The target is an acetyltransferase (GNAT) family protein from Actinomycetes.

Target sequence: MTSPDGVRLPRRQPASALVREATLADVDQLTEVHTLARTAYYTAAGGLDPADPSLSSPEAYAERRAAWANAVTSPERFTVAAVLDSRVVGCATMGPAASGHVDPAHVGQLYQIHVLPDCWGRGIGGLLHDAFIAYLQRTGRSGGVLESWERNIRAQRFYAARGWQADGHSRPGPGDTRYRYFQLTL

Starting minibinder sequence: MEFESGNYIIKAEVVEENDSFIVLDVLITDADRPDIPVGRKRLFFFLRAGNPENDRLIRDSLRDIVKTAPEPNKLYLKLRGLPGSYYW

Computed backbone of the complex, before any changes:
Amino acid sequence: MTSPDGVRLPRRQPASALVREATLADVDQLTEVHTLARTAYYTAAGGLDPADPSLSSPEAYAERRAAWANAVTSPERFTVAAVLDSRVVGCATMGPAASGHVDPAHVGQLYQIHVLPDCWGRGIGGLLHDAFIAYLQRTGRSGGVLESWERNIRAQRFYAARGWQADGHSRPGPGDTRYRYFQLTL
Amino acid sequence: MEFESGNYIIKAEVVEENDSFIVLDVLITDADRPDIPVGRKRLFFFLRAGNPENDRLIRDSLRDIVKTAPEPNKLYLKLRGLPGSYYW
């Protein structure tokens, strides 16, 4: 599960991007946003070589595409796209929590949130996060959970600014790193 | 609202709105066979109700969806016997 990059100052002037529910027409662009954002934060953090097969292989790309198609069509998921100038420049997918340490009836999970690196710093991540908050409220959930790679400092600053706090749980990540869990209380 | 995009007719009716989002029931039909639905989906748009730009933003977004739909040459065939279409 990956985290967003690029939105540091949510108080910038409102972005011109439109956030809307994603459709199957969006799947290729959702996959591209995810791939580019993932590559940027892993490469910047020194975690993976840009040539690493997990970043660039056709199999890894096909797996991400299948996951986005599933997220868009699943009745258990709510998936959104951020659109700017007729292009998908950001994405997020969310649903009931899958982590065993929280109650999915009361906690929703932000599974993915990404913004194209070239579009960072424009408040788009904040708009996607606002959609997650609206999702929690509409589904009667009082909290959120996410996991974030421990070396993705940019994403963790974004989450901290919005009230997310580490909850002490984690799981293995690339190499000897970890994905750490964070929770939000509304 | 109702408008055309390429060979498709797009109808969108508001079914829910508030300060955070608008939910549209979107129906897409082939203009050559307007009595046969091609796709239907309720879609959330995170727009504040009452913003004068909403109509344009929604129309532009729905046109993009129709233009980039996967298998556009089979859209009307996928509706038979299935709930919704590519958009559900």
């Amino acid at each position: 599960m990956t985290s967003p990059d690029g939105v540091r100052l949510p108080r910038r002037q409102p972005a011109s991007a439109l956030v809307r529910e994603a459709t199957l027409a969006d799947v290729d662009q959702l996959t591209e946003v995810h791939t580019l954002a993932r590559t940027a934060y892993y490469t910047a953090a020194g975690g993976l070589d840009p040539a690493d097969p997990s970043l660039s292989s056709p199999e890894a790309y096909a797996e991400r595409r299948a996951a986005w198609a599933n997220a868009v069509t699943s009745p258990e998921r709510f998936t959104v796209a951020a659109v700017l100038d007729s292009r998908v420049v950001g994405c997020a997918t969310m649903g009931p929590a899958a982590s065993g340490h929280v109650d999915p009836a009361h906690v929703g999970q932000l599974y993915q949130i990404h913004v194209l690196p070239d579009c960072w710093g424009r408040g788009i991540g904040g708009l996607l996060h606002d959609a997650f908050i609206a999702y929690l409220q509409r589904t009667g959930r009082s909290g959120g959970v996410l996991e974030s790679w421990e070396r993705n400092i940019r994403a963790q600053r974004f989450y901290a600014a919005r009230g997310w706090q580490a909850d002490g749980h984690s799981r293995p990540g690339p190499g000897d790193t970890r994905y750490r869990y964070f929770q939000l209380t509304l | 609202m109702e408008f055309e995009s390429g060979n498709y007719i797009i109808k969108a009716e508001v079914v829910e709105e508030n300060d955070s989002f608008i939910v549209l029931d979107v129906l897409i039909t082939d203009a050559d066979r307007p009595d046969i639905p091609v796709g239907r989906k309720r879609l959330f748009f995170f727009l504040r109700a009452g913003n004068p730009e909403n109509d344009r933003l929604i129309r532009d977004s729905l046109r993009d969806i129709v233009k980039t739909a996967p298998e556009p040459n089979k859209l009307y065939l996928k509706l038979r016997g299935l709930p919704g279409s590519y958009y559900w």

All structures and binding effects described here are predicted by computation, not measured in a laboratory.

## Trial 1

Q: The starting binder is our first template. What does S61W+I65D+Y86I, with two edits in its helix and one in a loop, do to it?

A: It ranks far worse, with no reliable placement on the target. In the template, S61 hydrogen-bonds to target R20 and I65 rests against it, while Y86 has no steady partner. Disturbing the surroundings of R20 is a plausible cause, though the edits cannot be separated.

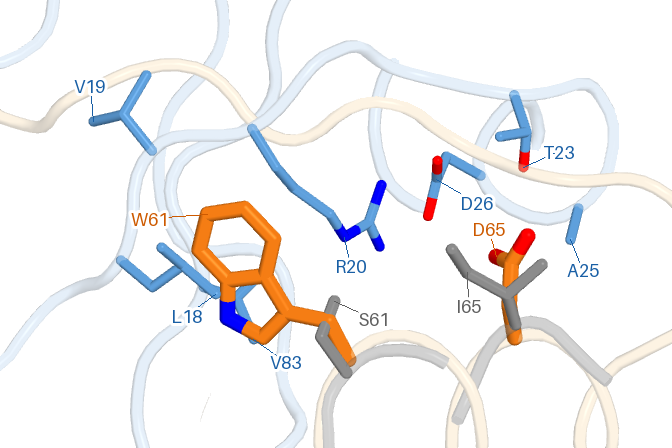
S61W and I65D, overlaid on the template's pose near target R20 and T23, with old side chains gray, new ones orange and target residues blue. In every panel, a dashed line is a polar contact in that particular model; the description keeps to bonds found in a majority of the models.

## Trial 2

Q: E16R+F44Y reverses a charge on the binder's second strand and adds a hydroxyl on its fourth. What follows?

A: The modelled interface deteriorates. Y44 keeps the hydrogen bonds to target E21 and the packing against E21, F78 and R138. New hydrogen bonds even join Y44 to target R138 and binder W88 to target L24. However, binder E16's salt bridge to R138 disappears, which may outweigh these gains.

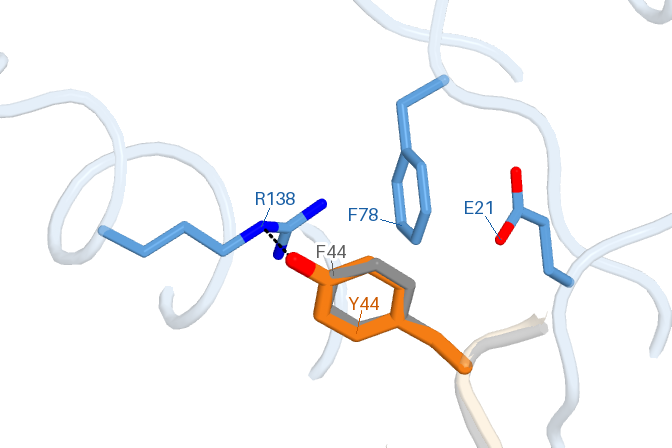
F44Y beside target E21, F78 and R138.

## Trial 3

Q: How do two tyrosines fare, placed on the third strand and the helix by F21Y+I65Y?

A: They are predicted to weaken binding greatly. Binder F21 lies against target A134 and R138, and I65 against target R20, but the variant has no dependable pose to compare. Either the added hydroxyl or the bulkier helix residue could be responsible.

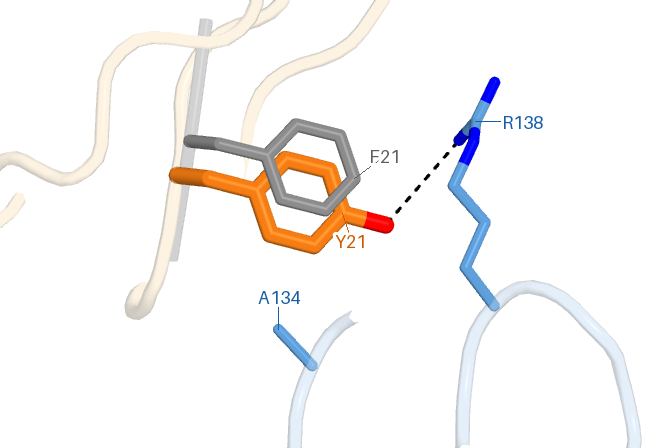
F21Y next to target A134 and R138.

## Trial 4

Q: What if F45I+F46I+D64E replaces two rings where the fourth strand meets a loop, and lengthens an acid in the helix?

A: The design ranks far worse, and its position becomes uncertain. In the template, F45 covers target L18 and R20, F46 nestles among target V19, F78, V80 and A131, and D64 hydrogen-bonds to target S86. Isoleucine is hydrophobic too, but it branches near the backbone and may fill these spaces poorly.

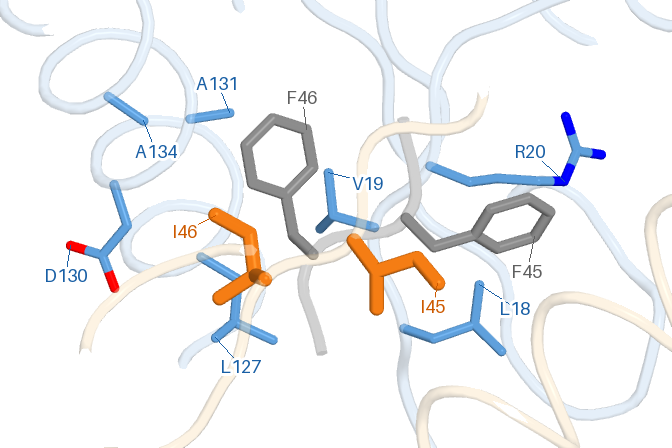
F45I and F46I near target L18, V19, R20 and A131.

## Trial 5

Q: E16Q+T68D removes an acid from the second strand and adds one to the helix. Does it matter?

A: The modelled interface deteriorates sharply, leaving no trustworthy pose. Neutral glutamine cannot reproduce E16's salt bridge to target R138, and aspartate puts a charge where T68 only grazes target A25. The missing bridge would echo trial 2, but neither trial isolates it.

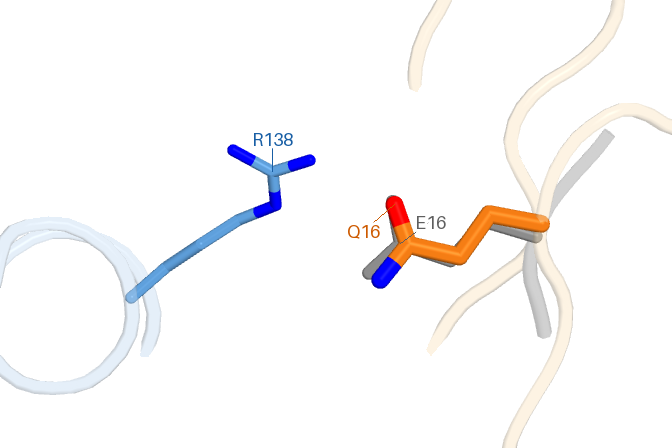
E16Q, superimposed on the template's pose beside target R138.

## Trial 6

Q: What comes of R42P+D64E, a proline in the fourth strand plus the longer helix acid?

A: The ranking is essentially unchanged, so the template stays. Binder position 42 merely brushes target E21 before and after. E64 still touches target S86 but lacks the hydrogen bond, and binder K41 loses contact with target T23. Since D64E is tolerated here, suspicion for trial 4 falls on the isoleucines.

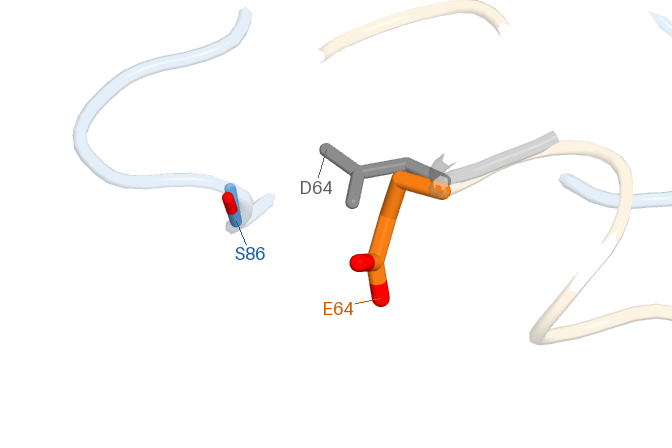
D64E alongside target S86.

## Trial 7

Q: Suppose F21D+I65E turns two hydrophobic residues into acids. What would you expect?

A: Binding is predicted to weaken severely, and no clear pose emerges. Binder F21 and I65 lean on target R138 and R20 respectively, so acids might seem natural partners. But arginine also offers a hydrocarbon stem and a flat face for packing, which may count for more at one or both sites.

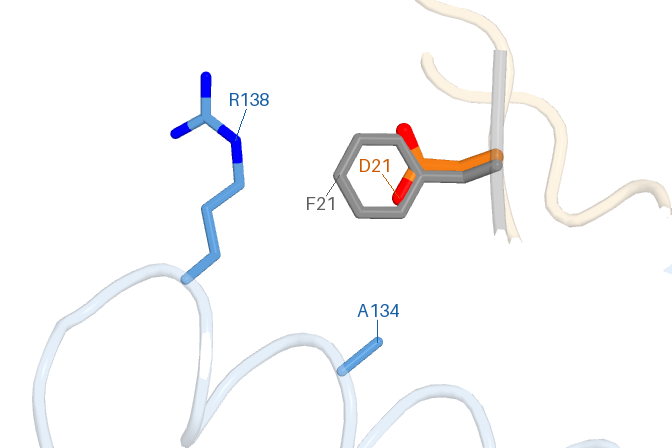
F21D, laid over the template's pose near target A134 and R138.

## Trial 8

Q: How does the design respond to a ring and a positive charge in the helix, L57F+I65K?

A: It ranks far worse and cannot be placed with confidence. Binder L57 only skims target L18, while I65 packs against target R20. Lysine could repel that arginine, though the earlier replacements suggest a simpler cause, the loss of isoleucine's fit. L57F may also contribute.

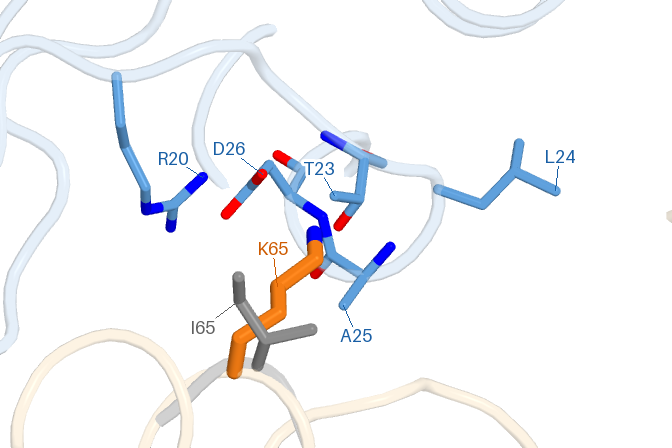
I65K, overlaid on the template's pose near target R20, T23 and D26.

## Trial 9

Q: F44V+A69P shrinks a fourth-strand residue and puts proline in the helix. Which way does the prediction move?

A: The modelled interface deteriorates. V44 retains the backbone hydrogen bonds to target E21 and touches F78, but no longer packs against E21 or R138. Binder K41 loses its salt bridge to E21, and position 69 its faint contact with target A25. Proline can distort a helix, so the smaller residue at 44 need not be the cause.

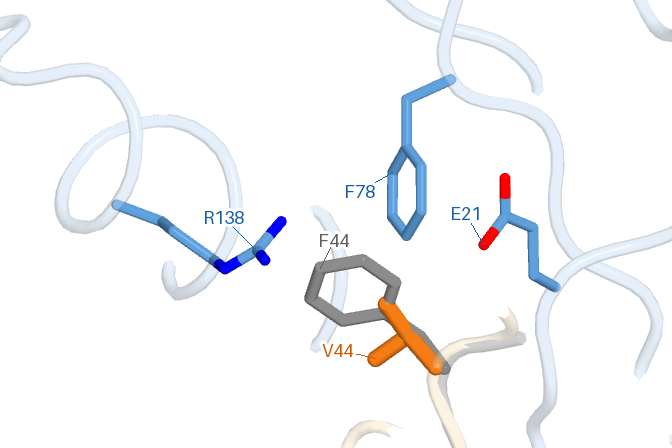
F44V facing target E21, F78 and R138.

## Trial 10

Q: What happens when F46L+L47F swaps two neighbours in the loop after the fourth strand?

A: The swap is predicted to weaken binding. The pose shifts, and L46 keeps its backbone bond and packing with target V19 while trading F78, V80 and A131 for L127 and D130. F47 loses the contact L47 makes with target L18.

Elsewhere, binder F44 gains target A131 and A134, and binder R48 forms a salt bridge with target D130. Against that, binder K41 loses its bridge and L43 leaves target E21 and T23. Either edit could account for the net loss.

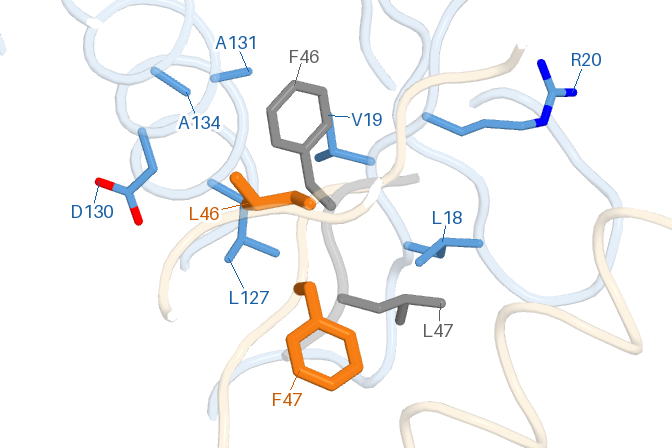
F46L and L47F near target L18, V19, L127 and D130.

## Trial 11

Q: What about K41R+F44Q, which exchanges one base for another and a ring for an amide, both on the fourth strand?

A: It ranks about level with the template and is not carried forward. R41 keeps the salt bridge to target E21 but not the contact with T23. Q44 keeps the backbone bonds to E21 and, like valine, packs only against target F78. The backbone at 44 therefore seems to matter more than the ring.

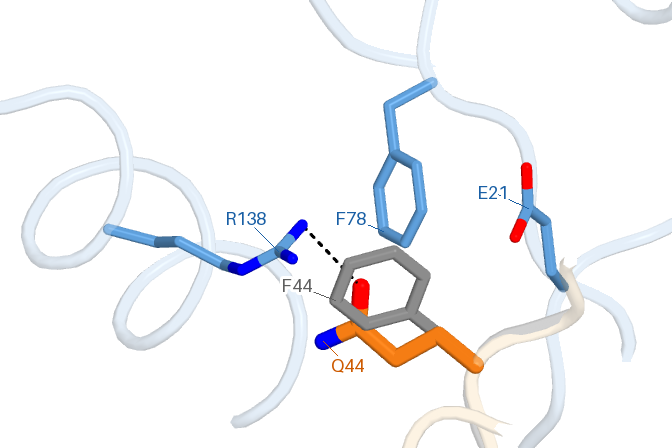
F44Q with target E21, F78 and R138.

## Trial 12

Q: F45I+F46V puts two smaller hydrophobic residues at the end of the fourth strand. How does it compare?

A: The modelled interface deteriorates badly, with no convincing pose. As in trial 4, the binder gives up the rings that cover target L18, R20 and the patch around V19, this time without D64E. Side chains branching near the backbone appear ill suited to at least one of these positions.

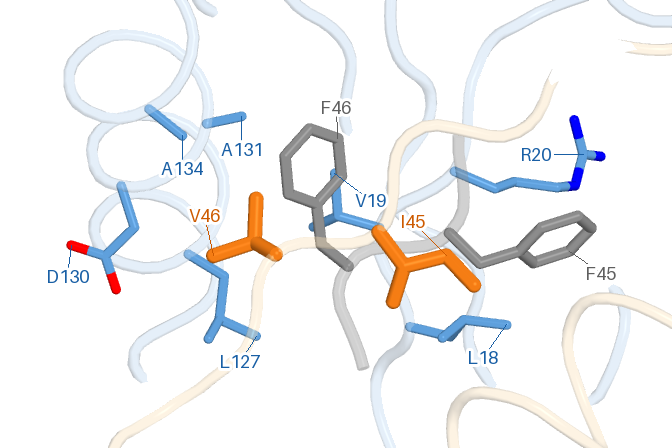
F45I and F46V beside target L18, V19, R20 and A131.

## Trial 13

Q: Where does S61A+I65W lead, trimming one helix residue and enlarging another?

A: It ranks far worse, and its placement is unresolved. Alanine cannot make S61's hydrogen bond to target R20, and tryptophan may crowd the space I65 fills beside it. Every replacement of I65 has accompanied a large drop, though always with other edits.

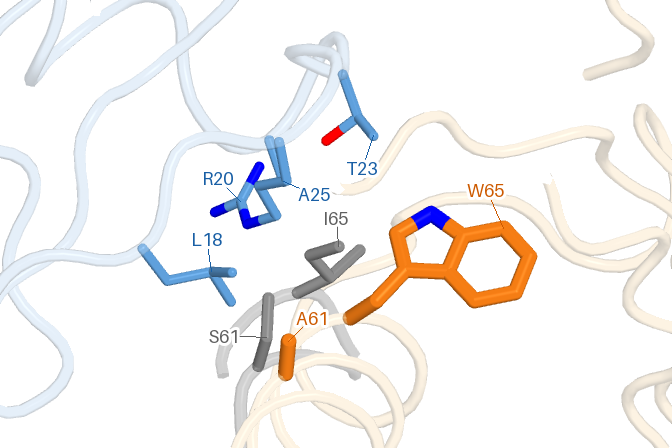
S61A and I65W around target L18, R20 and T23.

## Trial 14

Q: K41R+F46L pairs two edits we have met in other company. What do they do together?

A: They are predicted to strengthen binding, and this design becomes the template. R41 holds the salt bridge to target E21, though it lets go of T23. As in trial 10, the pose shifts, L46 sits against target V19, L127 and D130, and binder F44 gains target A134. Binder L43 loses its packing against target E21 and T23, as does D64 against target S86.

Unlike trial 10, this variant keeps binder L47 and the salt bridge from position 41, which may explain the different result.

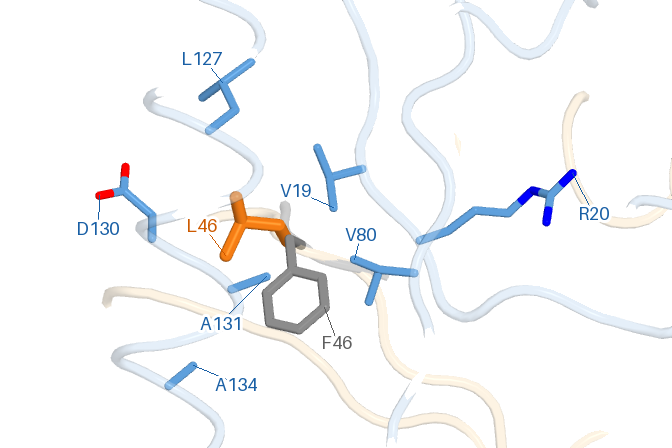
F46L among target V19, V80, L127 and D130.

## Trial 15

Q: With K41R+F46L in place, F44R+P72D+L75E adds a base to the fourth strand and two acids to the helix. What is the effect?

A: The modelled interface improves, and all three edits are kept. Binder P72 and L75 have no steady partners, whereas both acids rest against target L24. D72 also hydrogen-bonds to the backbone of target A25, and E75 forms a salt bridge with target R65.

R44 preserves the backbone bonds to target E21, but its packing narrows to target F78 and R138, close to the latter's like charge. As the pose shifts, binder L43 regains target E21 and T23, L46 trades target L127 for A131, and binder F21 leaves target A134 and R138. The new helix contacts plausibly outweigh the losses, but no edit is tested alone.

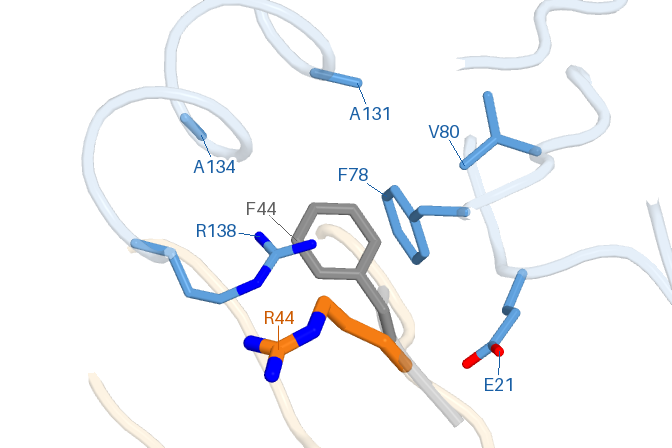
F44R near target E21, F78 and R138.

## What the target wants

The best design overall comes from trial 15. It carries K41R+F44R+F46L+P72D+L75E, ranks better than the start and has a confidently predicted interface.

Final sequence: MEFESGNYIIKAEVVEENDSFIVLDVLITDADRPDIPVGRRRLRFLLRAGNPENDRLIRDSLRDIVKTAPEDNKEYLKLRGLPGSYYW

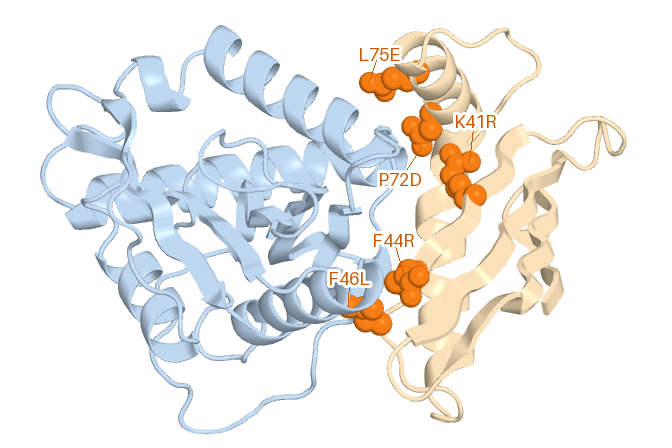
The whole final complex, with the target pale blue, the binder pale orange and side chains that differ from the start as orange spheres.

The predictions favor a binder that pairs its backbone at positions 44 and 46 with the target strand at E21 and V19. The side chain at 44 can be aromatic or long and polar, given suitable accompanying edits. Around it, hydrophobic L43, F45 and L47 cover the target between L18 and T23, with leucine or phenylalanine at 46.

On the binder's helix, they favor small, polar S61 and hydrophobic I65 against target R20, and accept either acid at 64. The best design adds acids at 72 and 75, facing target L24, A25 and R65, while binder Y76, L79 and R80 pack around target T73.

The predictions argue against charged or aromatic residues at binder position 65, and against isoleucine at 45 combined with isoleucine or valine at 46. Variants replacing E16, F21 or L47 in the starting binder also rank worse. Because every trial combines edits, these warnings apply most firmly to the combinations tried.